User: How does a small helical protein grip a site where exposed nonpolar side chains, from proline, phenylalanine and methionine, are flanked by positively charged arginine and lysine? The target is NrdH-redoxin from Actinomycetota, and the binder is a 70-residue minibinder.

Target: MTNPSDQQIEFYWRPGCPFCMTLERSLNKLNVPYAKRNIWENPADAAFVRSVANGNEVVPTVRIGGTSLVNPSAQQVVTTTNAELPGLLESPTQKSAGFRRRLRR

Starting binder: DSDEEVDDLIEIIREADPKQMTAQDVAQWFTLVAKYAGKASPEKYREFMKALIEKIEEYLPYIAEKLKAQ

Backbone model:
């Protein structure tokens, strides 16, 4: 019973959040794939963040498989993803950030 | 690079709605300014600080008005 949200990185954010902007920029540079969840537009997403941040709407919050990270660094996101969703960051669809390897010849 | 990152942040600060800013946003902005001290060029760092201060000046009257309404 794999929940679709358990198969991807979910990035919970809101407009105007400075740390959200910097984390998103770092993840993009690393070509880390994620789905954005704007907690100001989606009450369920805000409720989720409150459930993992001691009742507060602390963003950025990142859900990776079954693990949630409150206000993480990009390094923490990468480390946790490699543990929870092995292979996701080495997929050809996410190849740009760390992809320096040869292709099939 | 740090200067390009600061340019993006300045743009966001200038577009921010002071009525929607939270105390946590202000604290985060100061944390980001501190992060780029010594990493961005001196001119870009000064521009970042100036943009933040100007936004806070827009924010402070809103907070002062809320306190008076009590």
């Amino acid at each position: 019973m794999t929940n679709p949200s358990d198969q991807q990185i979910e990035f919970y954010w809101r407009p105007g959040c400075p740390f959200c902007m910097t984390l998103e920029r770092s993840l993009n540079k690393l070509n880390v794939p994620y789905a954005k969840r704007n907690i100001w537009e989606n009450p369920a997403d805000a409720a989720f963040v409150r459930s993992v941040a001691n009742g507060n709407e602390v963003v950025p919050t990142v859900r990776i498989g079954g693990t949630s990270l409150v206000n993480p660094s990009a390094q923490q996101v990468v480390t946790t993803t490699n543990a929870e969703l092995p292979g996701l960051l080495e997929s050809p669809t996410q190849k740009s950030a760390g992809f320096r390897r040869r292709l099939r010849r | 690079d740090s200067d390009e990152e600061v340019d993006d942040l300045i743009e966001i600060i200038r577009e921010a709605d002071p009525k929607q800013m939270t105390a946590q946003d202000v604290a985060q902005w100061f944390t980001l300014v501190a992060k780029y001290a010594g990493k961005a060029s001196p001119e870009k760092y000064r521009e970042f600080m100036k943009a933040l201060i100007e936004k806070i000046e827009e924010y402070l009257p809103y907070i002062a008005e809320k306190l008076k309404a009590q």

Reply: It has to cover the nonpolar patch while accommodating the charges around it. All structures and outcomes here come from computation, not experiment.

At the start, binder helix 1 sets Leu9 against target Thr22 and Ile12 against Met21, while Glu5 and Asp8 form salt bridges to target Lys29 and Arg25, respectively. Helix 2 covers target Pro18 and Phe19, and its Asp25 pairs with target Arg14. Each round mutates the incumbent, the best binder so far.

User: Do L9D and D25W together favour or disfavour binding?

Reply: They are predicted to disfavour it strongly, so neither is kept. No reliable complex emerges. Aspartate puts a charge where Leu9 met target Thr22, and tryptophan cannot reproduce Asp25's salt bridge to target Arg14. Either could be responsible.

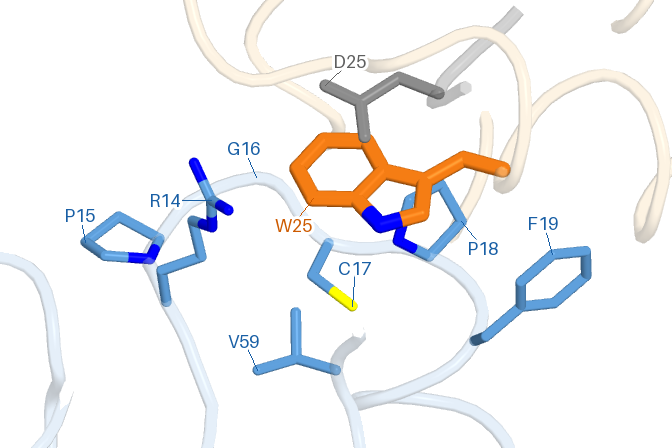
D25W near target Arg14 and Pro18, with the old side chain gray, the new one orange and target residues blue. Here and below, any dashes link polar atoms that lie close in one sampled model; some don't hold up in repeat predictions, and the text doesn't count them.

User: What happens to affinity with I12W in helix 1 and Q20Y in the following loop?

Reply: Predicted affinity rises, and this becomes the incumbent. Ile12 reached only target Met21, whereas Trp12 spans Met21, Thr22 and Arg25. Tyr20 rests against target Trp40, which glutamine only grazed. Both rings plausibly bury more surface, though their contributions cannot be separated.

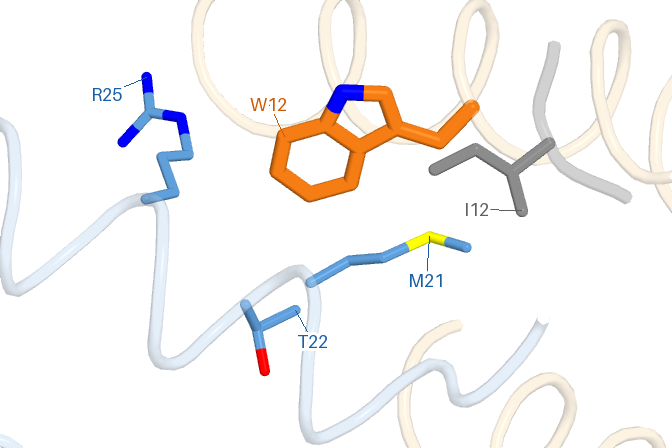
I12W beside target Met21, Thr22 and Arg25.

User: Would W12V bind better or worse than the incumbent?

Reply: Worse, in the prediction, so Trp12 stays. Valine keeps target Met21 and Arg25 but loses Thr22. Binder Tyr20 gains target Pro15, while Gln28 loses its hydrogen bond to the target's Phe19 backbone. In this setting, the smaller side chain seems to support the interface less well.

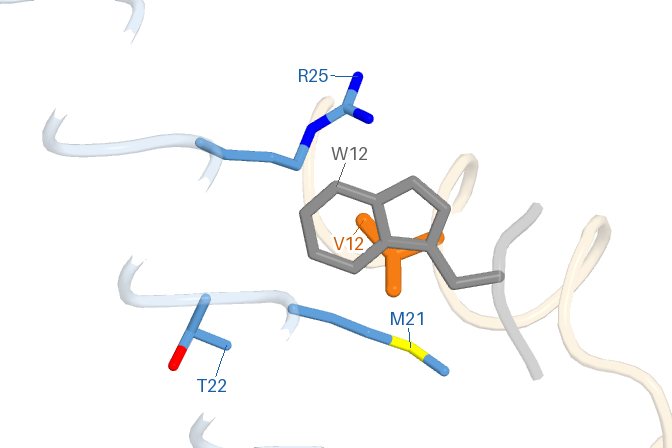
W12V with target Met21, Thr22 and Arg25.

User: How does W12V affect binding when joined by Q28G in helix 2?

Reply: The pair is predicted to disfavour binding and is dropped. Val12 retains all of tryptophan's partners, but Gly28 gives up the hydrogen bond and only skims target Pro18 and Phe19. Binder Tyr20 also leaves target Trp40, and Leu32 leaves Thr22. New contacts, including binder Glu11 with target Arg25, apparently fail to compensate.

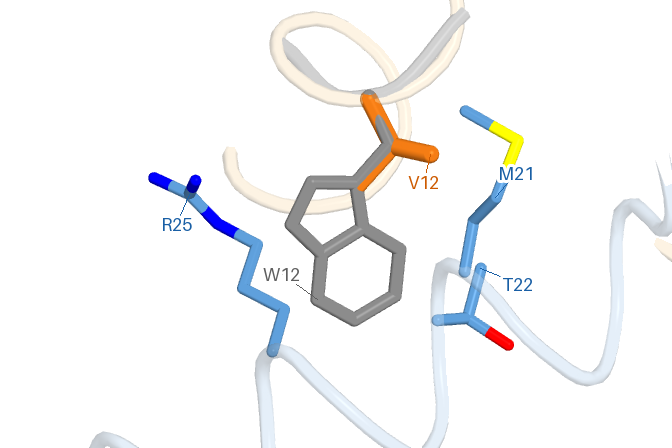
W12V near target Met21, Thr22 and Arg25, with the old binder laid onto the new pose.

User: Where does affinity go with W12V plus W29F, in helix 2?

Reply: Computed affinity falls sharply, and the incumbent stands. Trp29 lay against target Pro18 and Met21, and with both tryptophans reduced, the binder finds no dependable placement. Shrinking two side chains around Met21 may remove too much support at once.

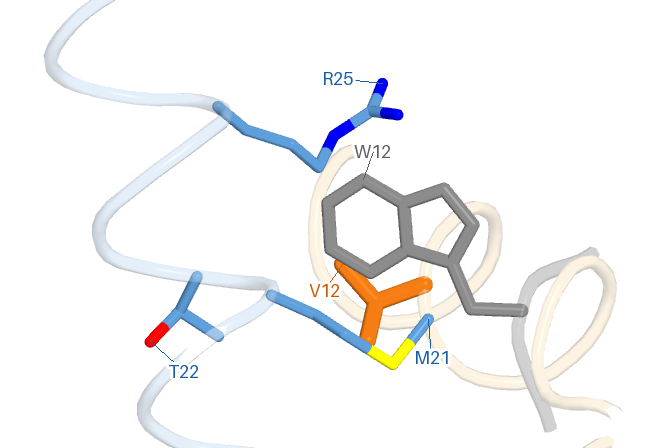
W12V alongside target Met21, Thr22 and Arg25.

User: How does W12V with Y45E, in helix 3, compare?

Reply: It is expected to bind worse and is set aside. Of tryptophan's three target partners, Val12 keeps only Met21. Position 45 has no lasting target contact as either residue, so any effect of the glutamate is probably indirect.

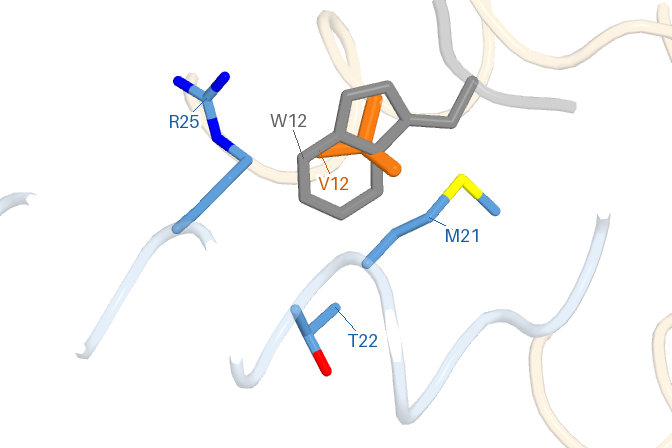
W12V shown with target Met21, Thr22 and Arg25.

User: Do W29F and A64R, in helix 3, favour binding?

Reply: They are predicted to make little difference, so the incumbent remains. Phe29 loses target Met21 and merely brushes Pro18, while position 64 stays off the interface. The pose shifts: binder Glu4 and Glu11 pair with target Lys29 and Arg25, and Trp12 hydrogen-bonds to the target's Gly16 backbone. Those gains may offset Trp12 leaving Arg25 and Tyr20 leaving target Trp40.

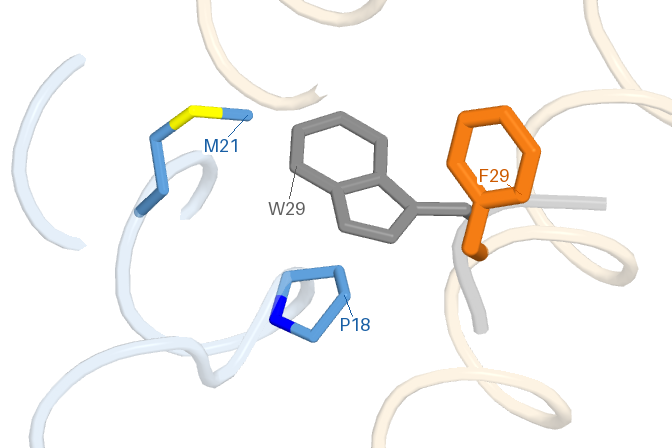
W29F beside target Pro18 and Met21.

User: What does Q28G alone do to affinity?

Reply: Predicted affinity drops steeply, so Gln28 stays. Glycine removes the side chain that lay over target Pro18 and Phe19 and hydrogen-bonded to the latter's backbone, and no credible pose remains. The loss was milder alongside Val12, suggesting that these positions depend on each other.

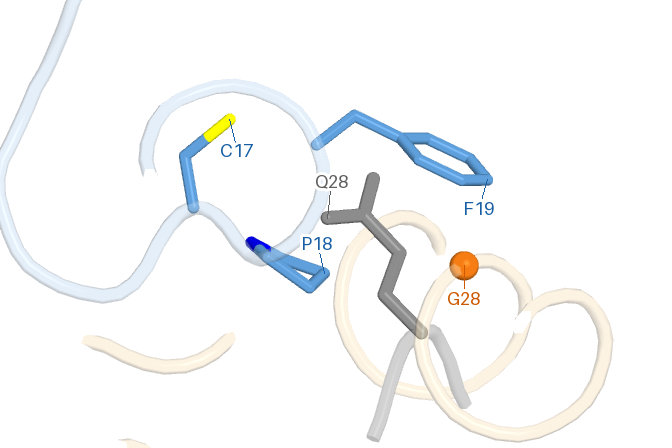
Q28G near target Cys17, Pro18 and Phe19.

User: Would E4Q with E5D, early in helix 1, be better or worse?

Reply: About the same, by prediction, and neither is adopted. Position 4 only grazes target Arg25 either way. Glu5 leaned on Arg25 and paired with target Lys29, while Asp5 forms salt bridges to both. These long, flexible partners can probably adjust to a shorter acid.

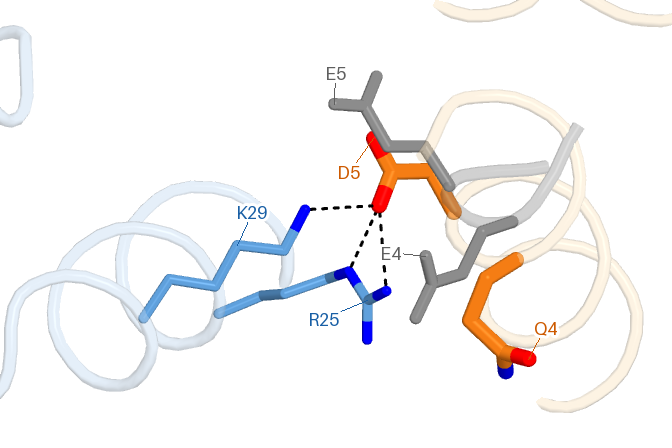
E4Q and E5D with target Arg25 and Lys29.

User: Does W29F with F48L, in helix 3, favour or disfavour binding?

Reply: The pair is predicted to favour it and becomes the incumbent. Phe29 again retains just a light touch on target Pro18, and position 48 has no steady target contact before or after. In a shifted pose, binder Glu4, Asp8 and Glu11 gain target Lys29, Met21 and Arg25, respectively, while Trp12 loses Arg25 and Tyr20 loses Trp40. This resembles the neutral A64R pairing, so contacts do not explain the gain. Leu48 might alter the binder's internal packing.

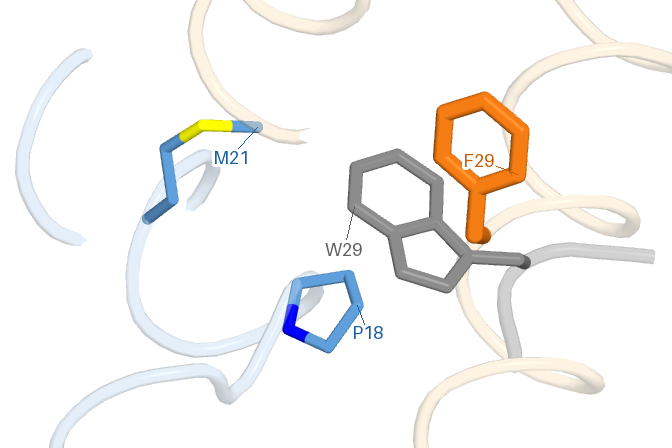
W29F next to target Pro18 and Met21.

User: What happens to affinity with D7W in helix 1 and Q28Y?

Reply: It is predicted to fall heavily, and both are discarded. The docking becomes uncertain. Asp7 had no regular target partner, whereas Gln28 sat against target Pro18 and Phe19, where a rigid tyrosine may be too bulky. A contribution from Trp7 cannot be excluded.

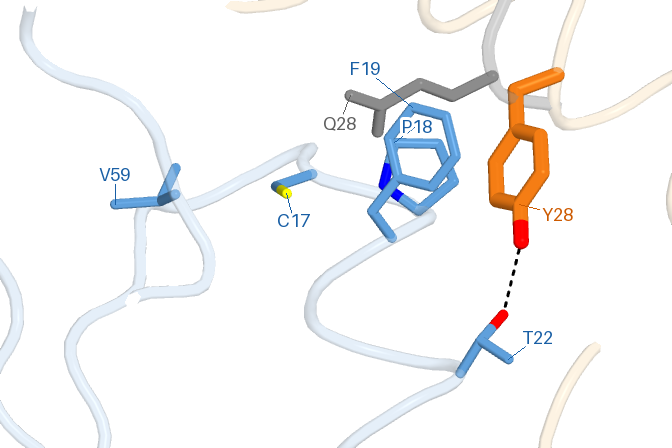
Q28Y near target Cys17, Pro18, Phe19 and Thr22.

User: How would E4D with D25E fare against the incumbent?

Reply: Far worse, in the model, with no trustworthy pose, so neither is retained. Binder Glu4 paired with target Lys29, and Asp25 paired with Arg14 while touching Pro18. Both charges are preserved, which suggests that reach and geometry matter at one or both positions.

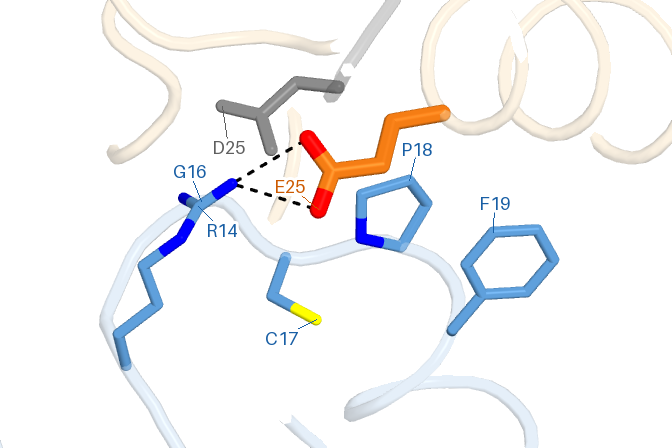
D25E near target Arg14, Gly16 and Pro18.

User: With Phe29 and Leu48 in place, do W12V and Q28G favour binding?

Reply: They are now predicted to favour it, and both are carried forward. Trp12 had been lying against target Gly16, Pro18 and Met21. Val12 gives up the Gly16 hydrogen bond and meets Met21 and Thr22, while Gly28 loses glutamine's hydrogen bond and only skims Pro18 and Phe19.

The binder resettles, bringing Ala16 to target Met21 and Tyr20 to Pro15, and Asp8 replaces Glu4 and Glu5 at target Lys29. This same pair lost earlier, so its value evidently depends on the surrounding side chains.

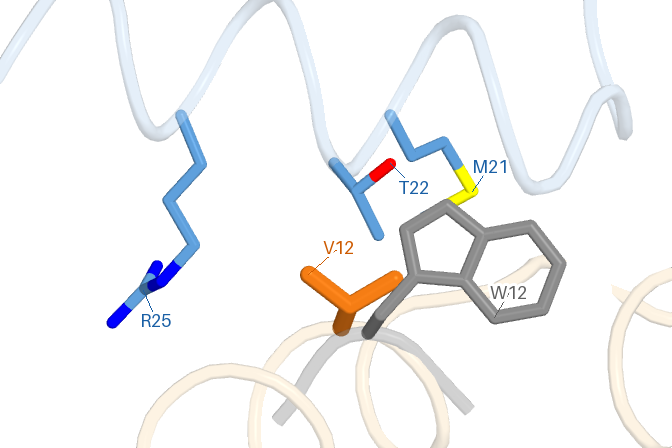
W12V with target Met21, Thr22 and Arg25, the old binder overlaid on the new pose.

User: Does affinity change with G38S, in the loop after helix 2?

Reply: Predicted affinity holds steady, and Gly38 stays. Neither residue engages the target. Binder Glu4 regains target Lys29 and Val12 reaches Arg25, without a clear benefit.

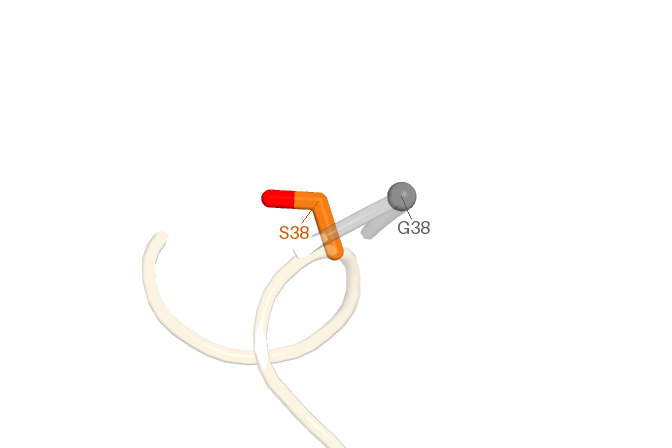
G38S, with no target residue close enough to draw.

User: Would Y20E with T31S, in helix 2, bind better or worse?

Reply: Much worse, according to the prediction, so the incumbent holds. Tyr20 touched target Pro15 and Trp40, but glutamate keeps only Pro15. Serine lacks threonine's methyl group and hardly reaches target Phe19. Both mutations likely uncover nonpolar surface, outweighing binder Val12's added contact with target Arg25.

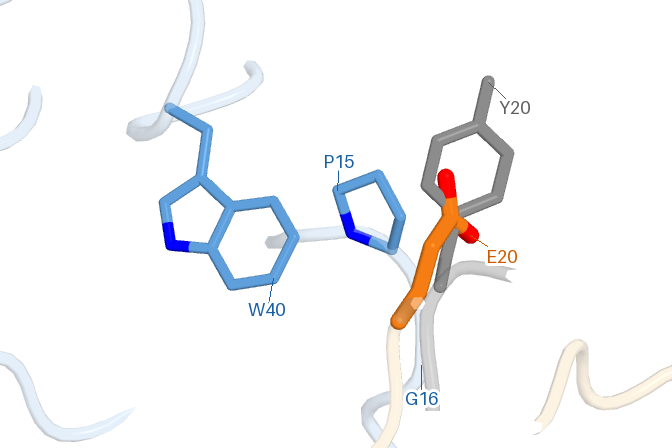
Y20E beside target Pro15, Gly16 and Trp40.

User: Do V12Y and D25N favour or disfavour binding?

Reply: They are predicted to disfavour it severely and are not kept. No convincing complex forms. Asparagine removes the charge that paired Asp25 with target Arg14, and tyrosine may crowd Val12's place at target Met21 and Thr22. Position 12 has accepted a large ring before, making the lost charge a tempting but unproven explanation.

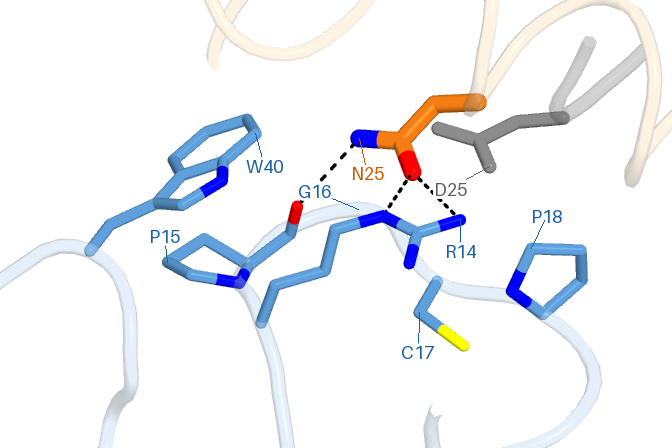
D25N near target Arg14, Gly16, Pro18 and Trp40.

User: What do G28A and L32A, both in helix 2, do to affinity?

Reply: Computed affinity falls a long way, and the incumbent is unchanged. The pose can no longer be assigned reliably. Leu32 covered target Pro18 and Phe19, which alanine is probably too short to do, and a methyl at position 28 could intrude where glycine allowed a close approach.

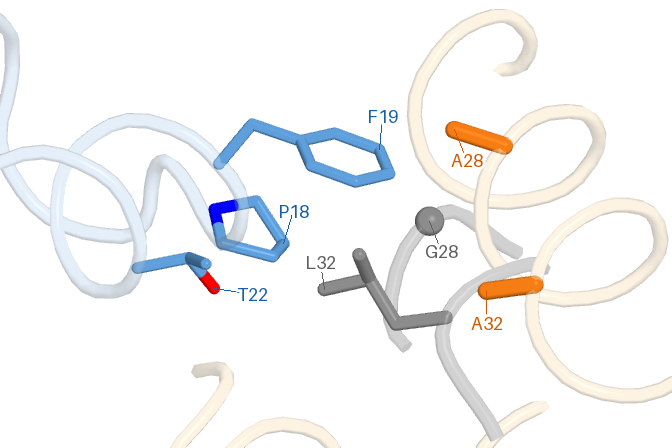
G28A and L32A with target Pro18, Phe19 and Thr22.

User: Would P61A, in helix 3, be better or worse than the incumbent?

Reply: Better, by prediction, and it is adopted. Neither residue has a steady target contact. Alanine may make the helix more regular by restoring the backbone NH that proline lacks. Binder Glu4 regains target Lys29, but that also happened with the neutral G38S, so it hardly explains the gain.

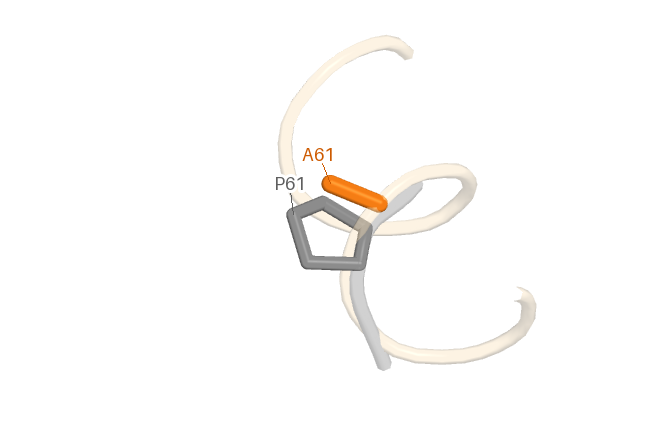
P61A, with no target residue near enough to show.

User: Which design is best overall, and what does this target want?

Reply: The best carries I12V, Q20Y, Q28G, W29F, F48L and P61A. It is predicted to bind far better than the start, with a confidently modelled interface.

Final binder: DSDEEVDDLIEVIREADPKYMTAQDVAGFFTLVAKYAGKASPEKYRELMKALIEKIEEYLAYIAEKLKAQ

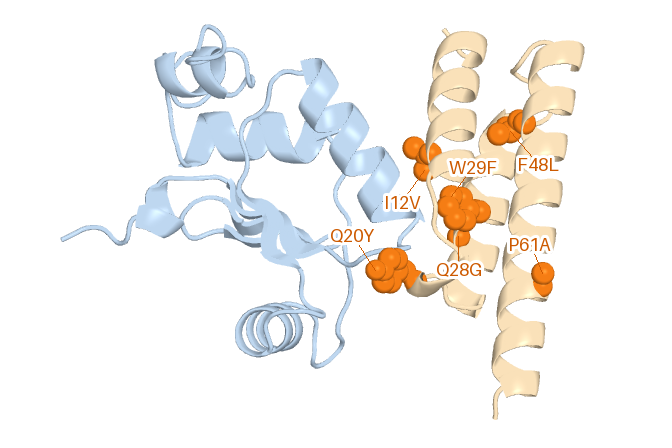
The whole final complex, with the target pale blue, the binder pale orange and side chains that differ from the start as orange spheres.

The predictions favour nonpolar cover at the centre: binder Phe29 and Leu32 over target Pro18, Thr31 and Leu32 against Phe19, Val12 and Ala16 at Met21, and an aromatic Tyr20 against Pro15 and Trp40. Around this they favour acids, with binder Glu4 and Asp8 at target Lys29, Glu11 and Glu15 at Arg25, and Asp25 at Arg14.

They argue against replacing Asp25, adding bulk at position 28, or trimming Tyr20, Thr31 and Leu32, although those warnings all come from paired mutations. Side-chain size is best chosen jointly, since Val12 and Gly28 are favoured together only once Phe29 and Leu48 are present.